Design review of a minibinder against a bacterial methyl-accepting chemotaxis protein

The binder covers a long strip across two helical segments of a bacterial methyl-accepting chemotaxis protein. Leucines and valines run along the middle of this surface, with glutamines, asparagines and a few charged residues around them. The 66-residue binder lays two helices of its own along the strip. Every structure and binding outcome described here is computed, not measured.

Target sequence: MEYSAQQARQGQEKLLSQAHLNVNKLNCVTQNLDNQSHSLRNHIITLNQNSGSQSIASGQLSERLSQLTEDINFSDQSILQLKQRSNIINQQATVSITCLNASTNAMDKIHNANQKIISVADLITNIADQTNLLALNAAIEAARVGEHGRGLAVVADQVRELSSKSNLFSHEIRELLNSSRLEVESGQQIINSTEAQITKIIDEISNVMTQLDKLSHLMTRKVSTLSELSSASHNLAENVTQMSIVSELVSGQEEHLREQVIELNNAAVQRTSIIANSY

Starting binder: SNHMTPEERERARLLRKADEVYVRLIDALMDVKDAIKRGDPPANMASQENLGRVIREFKAIADKLL

The predicted pose of the binder on its target:
């Protein structure tokens, strides 16, 4: 009887010890869960702050992408207009070269006409020299015949004077033509210099056209970059939506967890009361 | 002696049931803790629902005993 009562007492003591261990274990896990609930609440606050910042960044990116698209469209219009203006300038330069070629031909014709007039002036000089000699011979004959030659002497003197004037006029013509030759030479140099300047303009327009082609290629690459950035902006907006859904879900879970911590504390109090009333 | 009244048998049954349910309460709580640690919202929700059921079961037994 004494041995059996002792075994019953040891069995009861083991059950009571195990019940106390279970109460202590629940209290320990409940405290850990309460700490996790506080940590979870802090993570929700951070998630909401990050979602708000990302929403603002997504909106700013979308607005900037709209502005960049507008800038690219304006740049494409400007490139087209510059190409059209470059073609007009190239046409005007070609017309100007044609005009300079016509001016060169006109200068060549003036040069050739001046050469012919110089030849005529030489011929007039020769004719004047010949006329002077004939008049001298007539003046000599008039002196030889005395009074019978008085009319011939007057005519001979008039012819000699006319020959002298013809030589003078021929010399004056030669001086005018020499001055005209210098003006033609000066005009040729101006034409050549002007042609060189227009050729330089044509070369510069070719360089402008090459740069416009490079700019057009760059705009094509910027359109591709905008497409990639538009996709990134859309993904940012979708991420904000997903973060809001997760935040709502986790917030609801945290609230339920806090309610269950209260009920777990109540259960521990009830268990302690059951042990005290039953043992 | 060894004969128990009907009332004593029912209380003994409820005490054993309370012990069983309290162990299940600890297990359900450990499941919630593990789901939170893994960062698994569906598992967290499911484990919290189970914990709520076990809490209500224990409370019902405890109210009869107290």

Each mutant is compared with the template, the best design up to that point, which is initially the starting binder. All mutations are in the binder.

Q48→R replaces a glutamine on the second helix that hydrogen-bonds to target Q253 and Q260 and lies against H256 and L257. The mutant underperforms badly in silico. No reliable complex is predicted, so contacts cannot explain the loss.

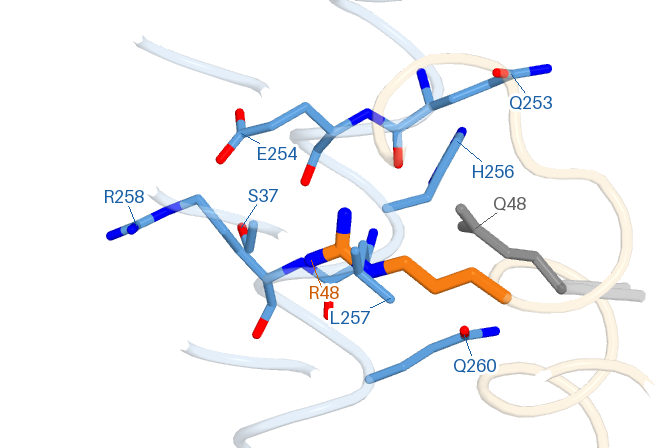
Q48→R overlaid on the template's pose near target Q253, H256, L257 and Q260, with the old side chain gray, the new one orange and target residues blue. Here and below, any dashes link polar atoms that lie close in one sampled model; the discussion ignores those that don't recur across predictions.

P41→N changes a second-helix proline that rests on target L249 and makes a backbone hydrogen bond to Q253. It is expected to hurt. The binder's placement becomes uncertain, and one possibility is that a small polar side chain suits the nearby leucine poorly.

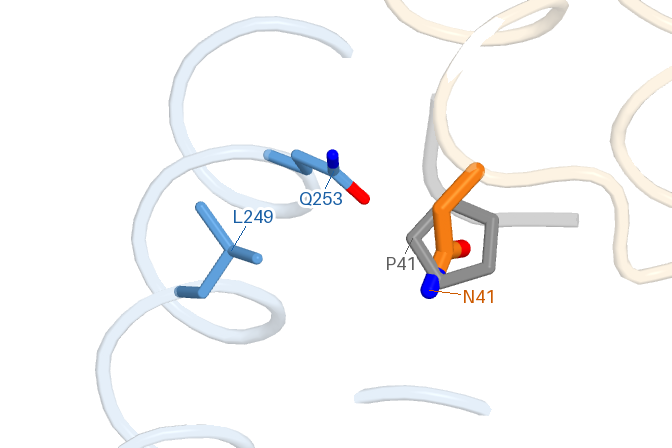
P41→N beside target L249 and Q253.

N44→E puts an acid in place of an amide that touches and hydrogen-bonds to target Q253. This is predicted to be strongly deleterious. There is no dependable pose to inspect, though the added negative charge may be costly to bury.

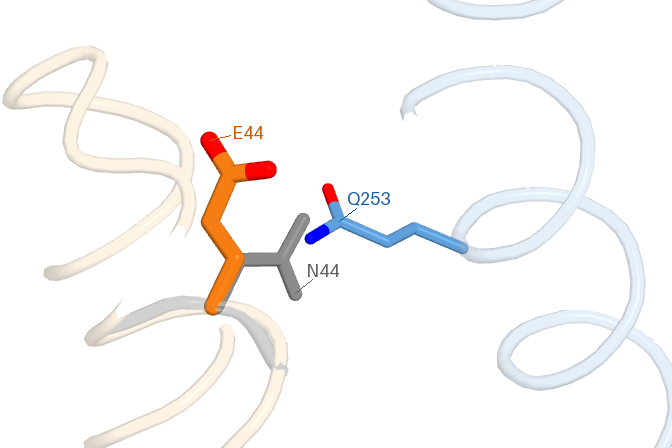
N44→E overlaid on the template's pose beside target Q253.

A62→Y enlarges a second-helix alanine that sits against target Q270. The mutant underperforms by a wide margin in silico. Its binding mode is unresolved, but a ring plausibly crowds a place where a methyl group fits.

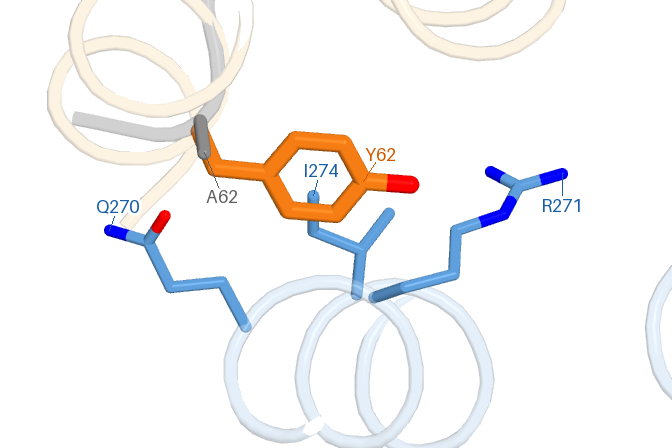
A62→Y overlaid on the template's pose near target Q270, R271 and I274.

A18→Y makes the same substitution on the first helix, where the alanine only grazes target R271. It is expected to hurt greatly. The prediction settles on no clear arrangement, and lack of room is again a possible cause.

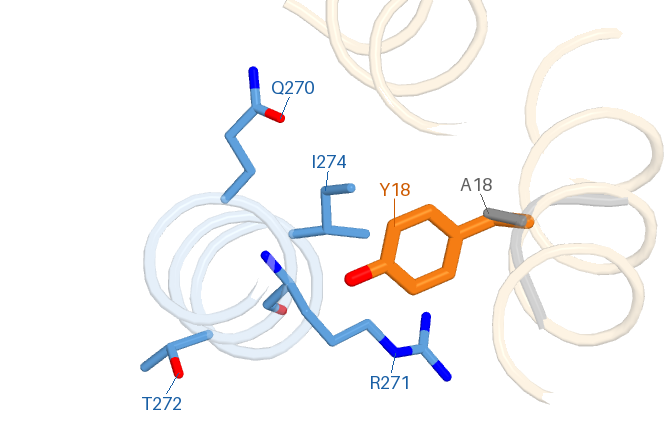
A18→Y overlaid on the template's pose near target Q270, R271, T272 and I274.

R11→S shortens a first-helix arginine in light contact with target N277 and S278. The change is predicted to be highly deleterious, and no trustworthy complex emerges. Such faint contacts do not account for so large an effect.

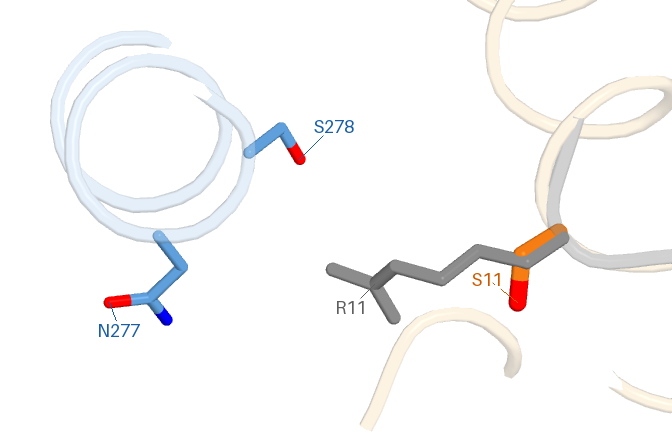
R11→S overlaid on the template's pose beside target N277 and S278.

Q48→Y puts a ring where the glutamine meets target Q253, H256, L257 and Q260. In silico, it severely underperforms the template. With the pose in doubt, the cause is unclear, though the starting binder may depend heavily on this glutamine's hydrogen bonding.

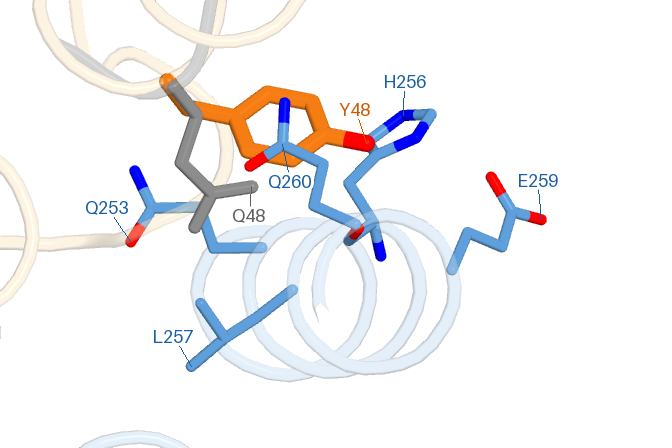
Q48→Y overlaid on the template's pose near target Q253, H256, L257 and Q260.

K33→Q removes the charge from a first-helix position that brushes target N32, L33 and Q36. The mutant outperforms the starting binder in silico and becomes the template. The glutamine touches the same residues and target V29, all lightly. These contacts explain little, but a neutral amide may suit this uncharged patch better than lysine does.

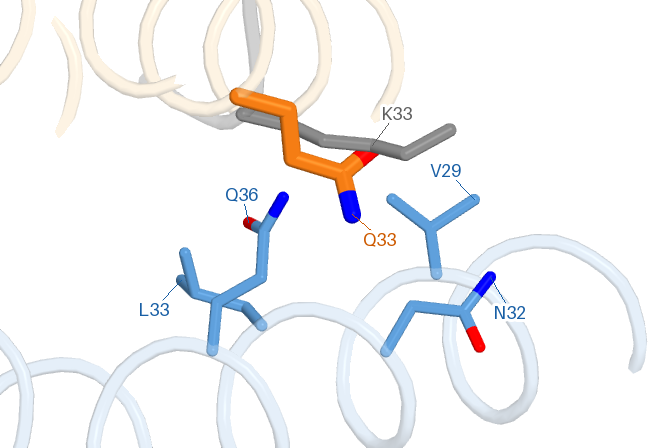
K33→Q near target V29, N32, L33 and Q36.

Y22→F takes the hydroxyl off a first-helix ring lying against target N22, V23, L26 and R271. The mutation is predicted to be beneficial and is carried forward. Phenylalanine keeps the same partners, which suggests that the hydroxyl at the ring's tip pays a price for leaving water and gains no hydrogen bond to the target in return.

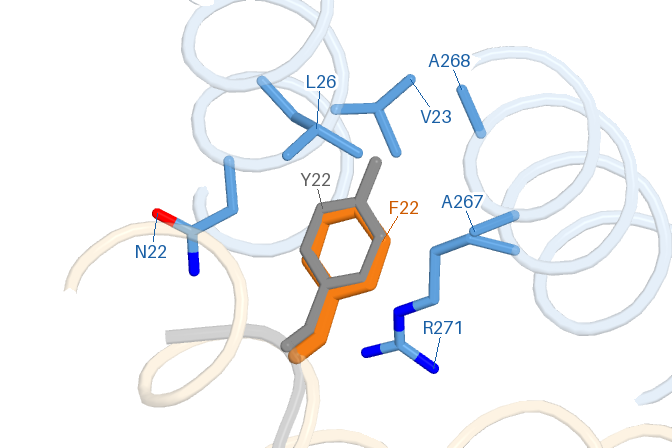
Y22→F among target N22, V23, L26 and R271.

P41→L replaces the proline, which in this template meets target Q253 through a backbone hydrogen bond. The predicted effect is neutral, and proline stays. Leucine loses that bond but leans on target L249 and Q253, so nonpolar contact may make up the difference.

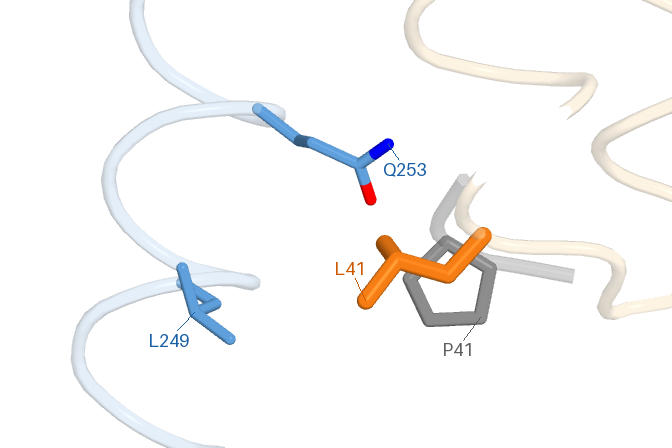
P41→L beside target L249 and Q253.

F58→Y adds a hydroxyl to a second-helix ring that rests on target A267 and R271. It is expected neither to help nor to hurt, leaving the template unchanged. Tyrosine makes the same contacts, so the shared ring probably does the work.

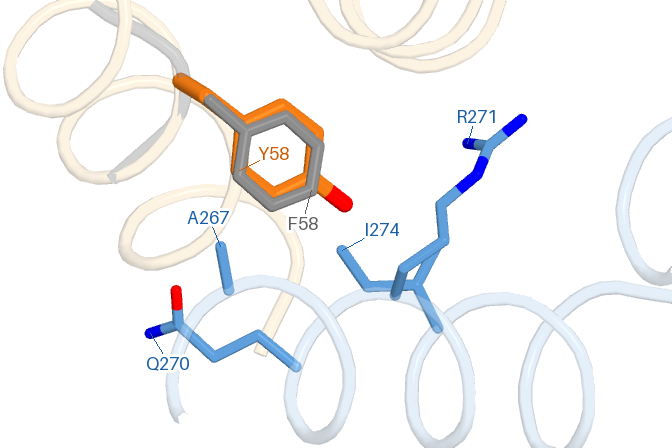
F58→Y near target A267, Q270, R271 and I274.

L29→A trims a first-helix leucine that contacts target V29, T30, L33 and L264. This mutant outperforms the template in silico and takes its place. Alanine only skims target V29, L33 and L264, while binder Q33 gains a backbone hydrogen bond to target Q36. Less bulk may let the helix settle more favorably, even on a hydrophobic surface.

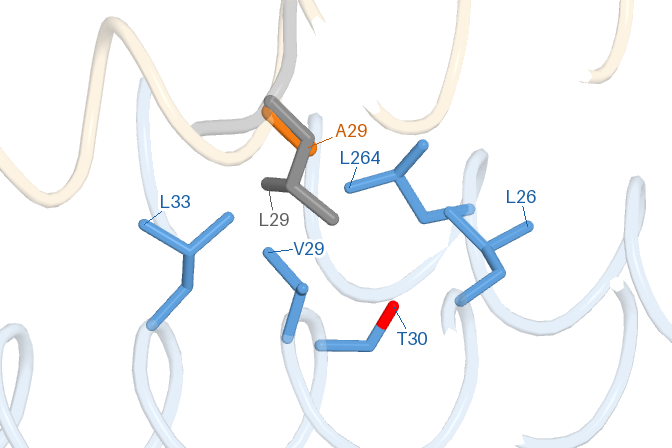
L29→A facing target L26, V29, T30, L33 and L264.

Q48→R is now made on this template, where the glutamine hydrogen-bonds to target Q253, H256 and Q260 and touches L257. Here it is predicted to be neutral and is not kept. R48 retains those hydrogen-bond partners, but binder P41 and N44 lose their bonds to target Q253. The contrast with its effect on the starting binder suggests that the accumulated mutations make the interface more tolerant.

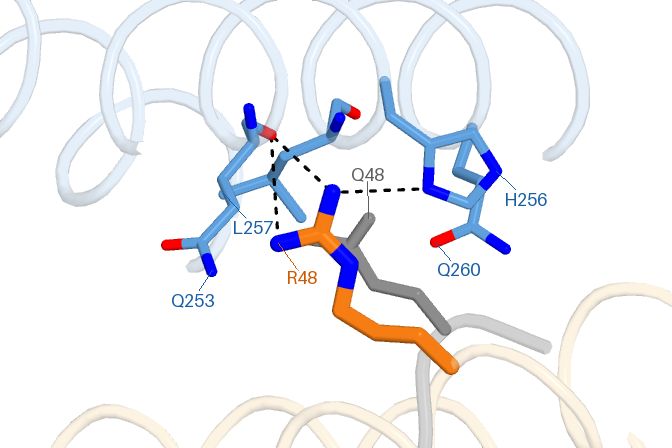
Q48→R among target Q253, H256, L257 and Q260.

N44→L swaps the amide bonded to target Q253 for a nonpolar side chain of similar size. The mutant performs about as well as the template in silico, and asparagine remains. Leucine still touches Q253 without the hydrogen bond, and binder Q48 gains one to target Q260, which may compensate.

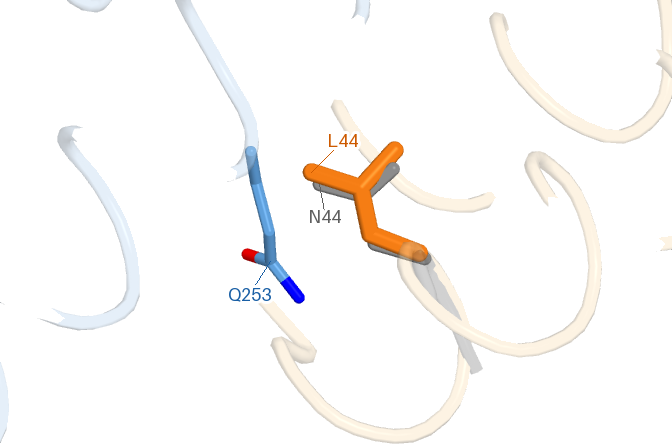
N44→L beside target Q253.

F22→T exchanges the ring that covers target N22, V23, L26, A268 and R271 for a small polar side chain. The mutation is predicted to be neutral, so phenylalanine stays. Threonine touches target N22 and hydrogen-bonds to R271. Binder A29, Q33 and P41 gain packing, while binder L25 loses contact with target L264 and binder D63 loses its bond to target Q270. These gains and losses appear to cancel.

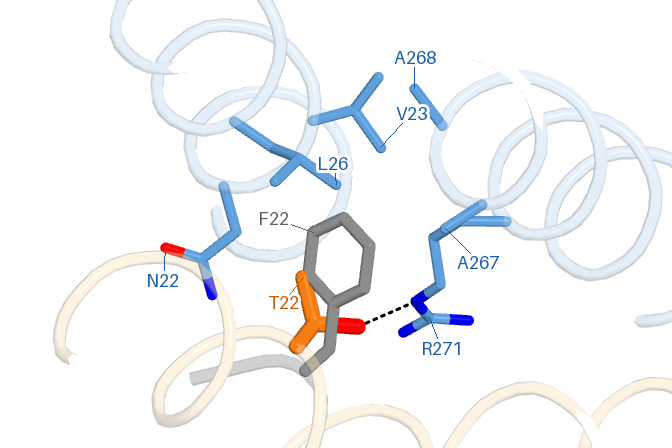
F22→T among target N22, V23, L26, A268 and R271.

L66→I alters the branching of the binder's C-terminal residue, which lies on target Q270, S273 and I274. It is expected to make little difference and is not adopted. Isoleucine keeps Q270 and I274, suggesting that the contact with S273 is dispensable.

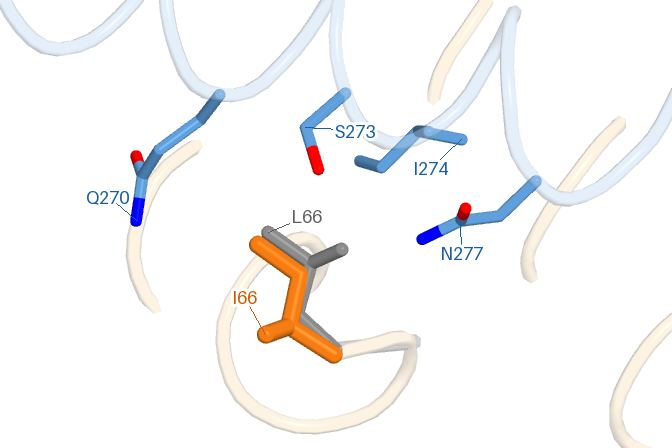
L66→I near target Q270, S273, I274 and N277.

The best design is K33→Q + Y22→F + L29→A. It far outperforms the starting binder in silico, and its interface is predicted with confidence.

Final binder: SNHMTPEERERARLLRKADEVFVRLIDAAMDVQDAIKRGDPPANMASQENLGRVIREFKAIADKLL

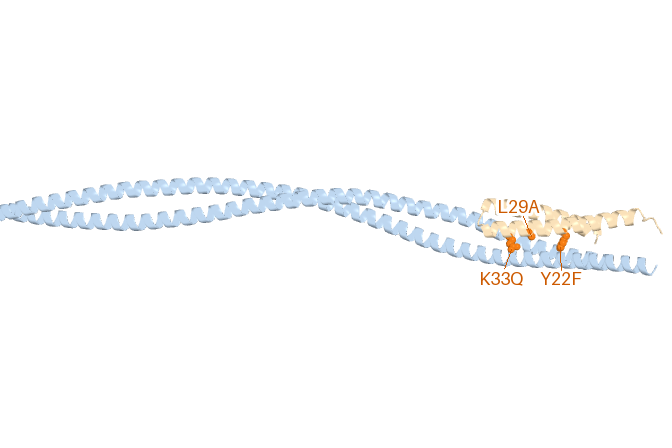
The final complex, with the target pale blue, the binder pale orange and the side chains of K33→Q + Y22→F + L29→A as orange spheres.

The predictions favor a largely nonpolar binding face with polar residues toward its ends. On the binder's first helix, F22, L25, I26, M30 and V32 cover target V23, L26, V29 and L33. Binder L51, I55, F58, L65 and L66 follow the other target segment from Q260 to I274. Binder P41, N44 and Q48 supply hydrogen bonds around target Q253. At the opposite end, binder D19 forms a salt bridge with target R271, and binder D63 and R11 bond to target Q270 and S278, respectively. Many of these positions are untested, so their roles rest on modelled contacts alone.

Among the tested binder positions, the predictions prefer alanine to leucine at 29, glutamine to lysine at 33, and phenylalanine to tyrosine at 22, where threonine also serves. They accept either aromatic ring at 58, isoleucine at 66, and leucine at 41 or 44. They disfavor tyrosine at 18, 48 or 62, serine at 11, asparagine at 41 and glutamate at 44. Those warnings all come from the starting binder and may depend on context, as arginine at 48 shows by being strongly deleterious there in silico and neutral on the best design.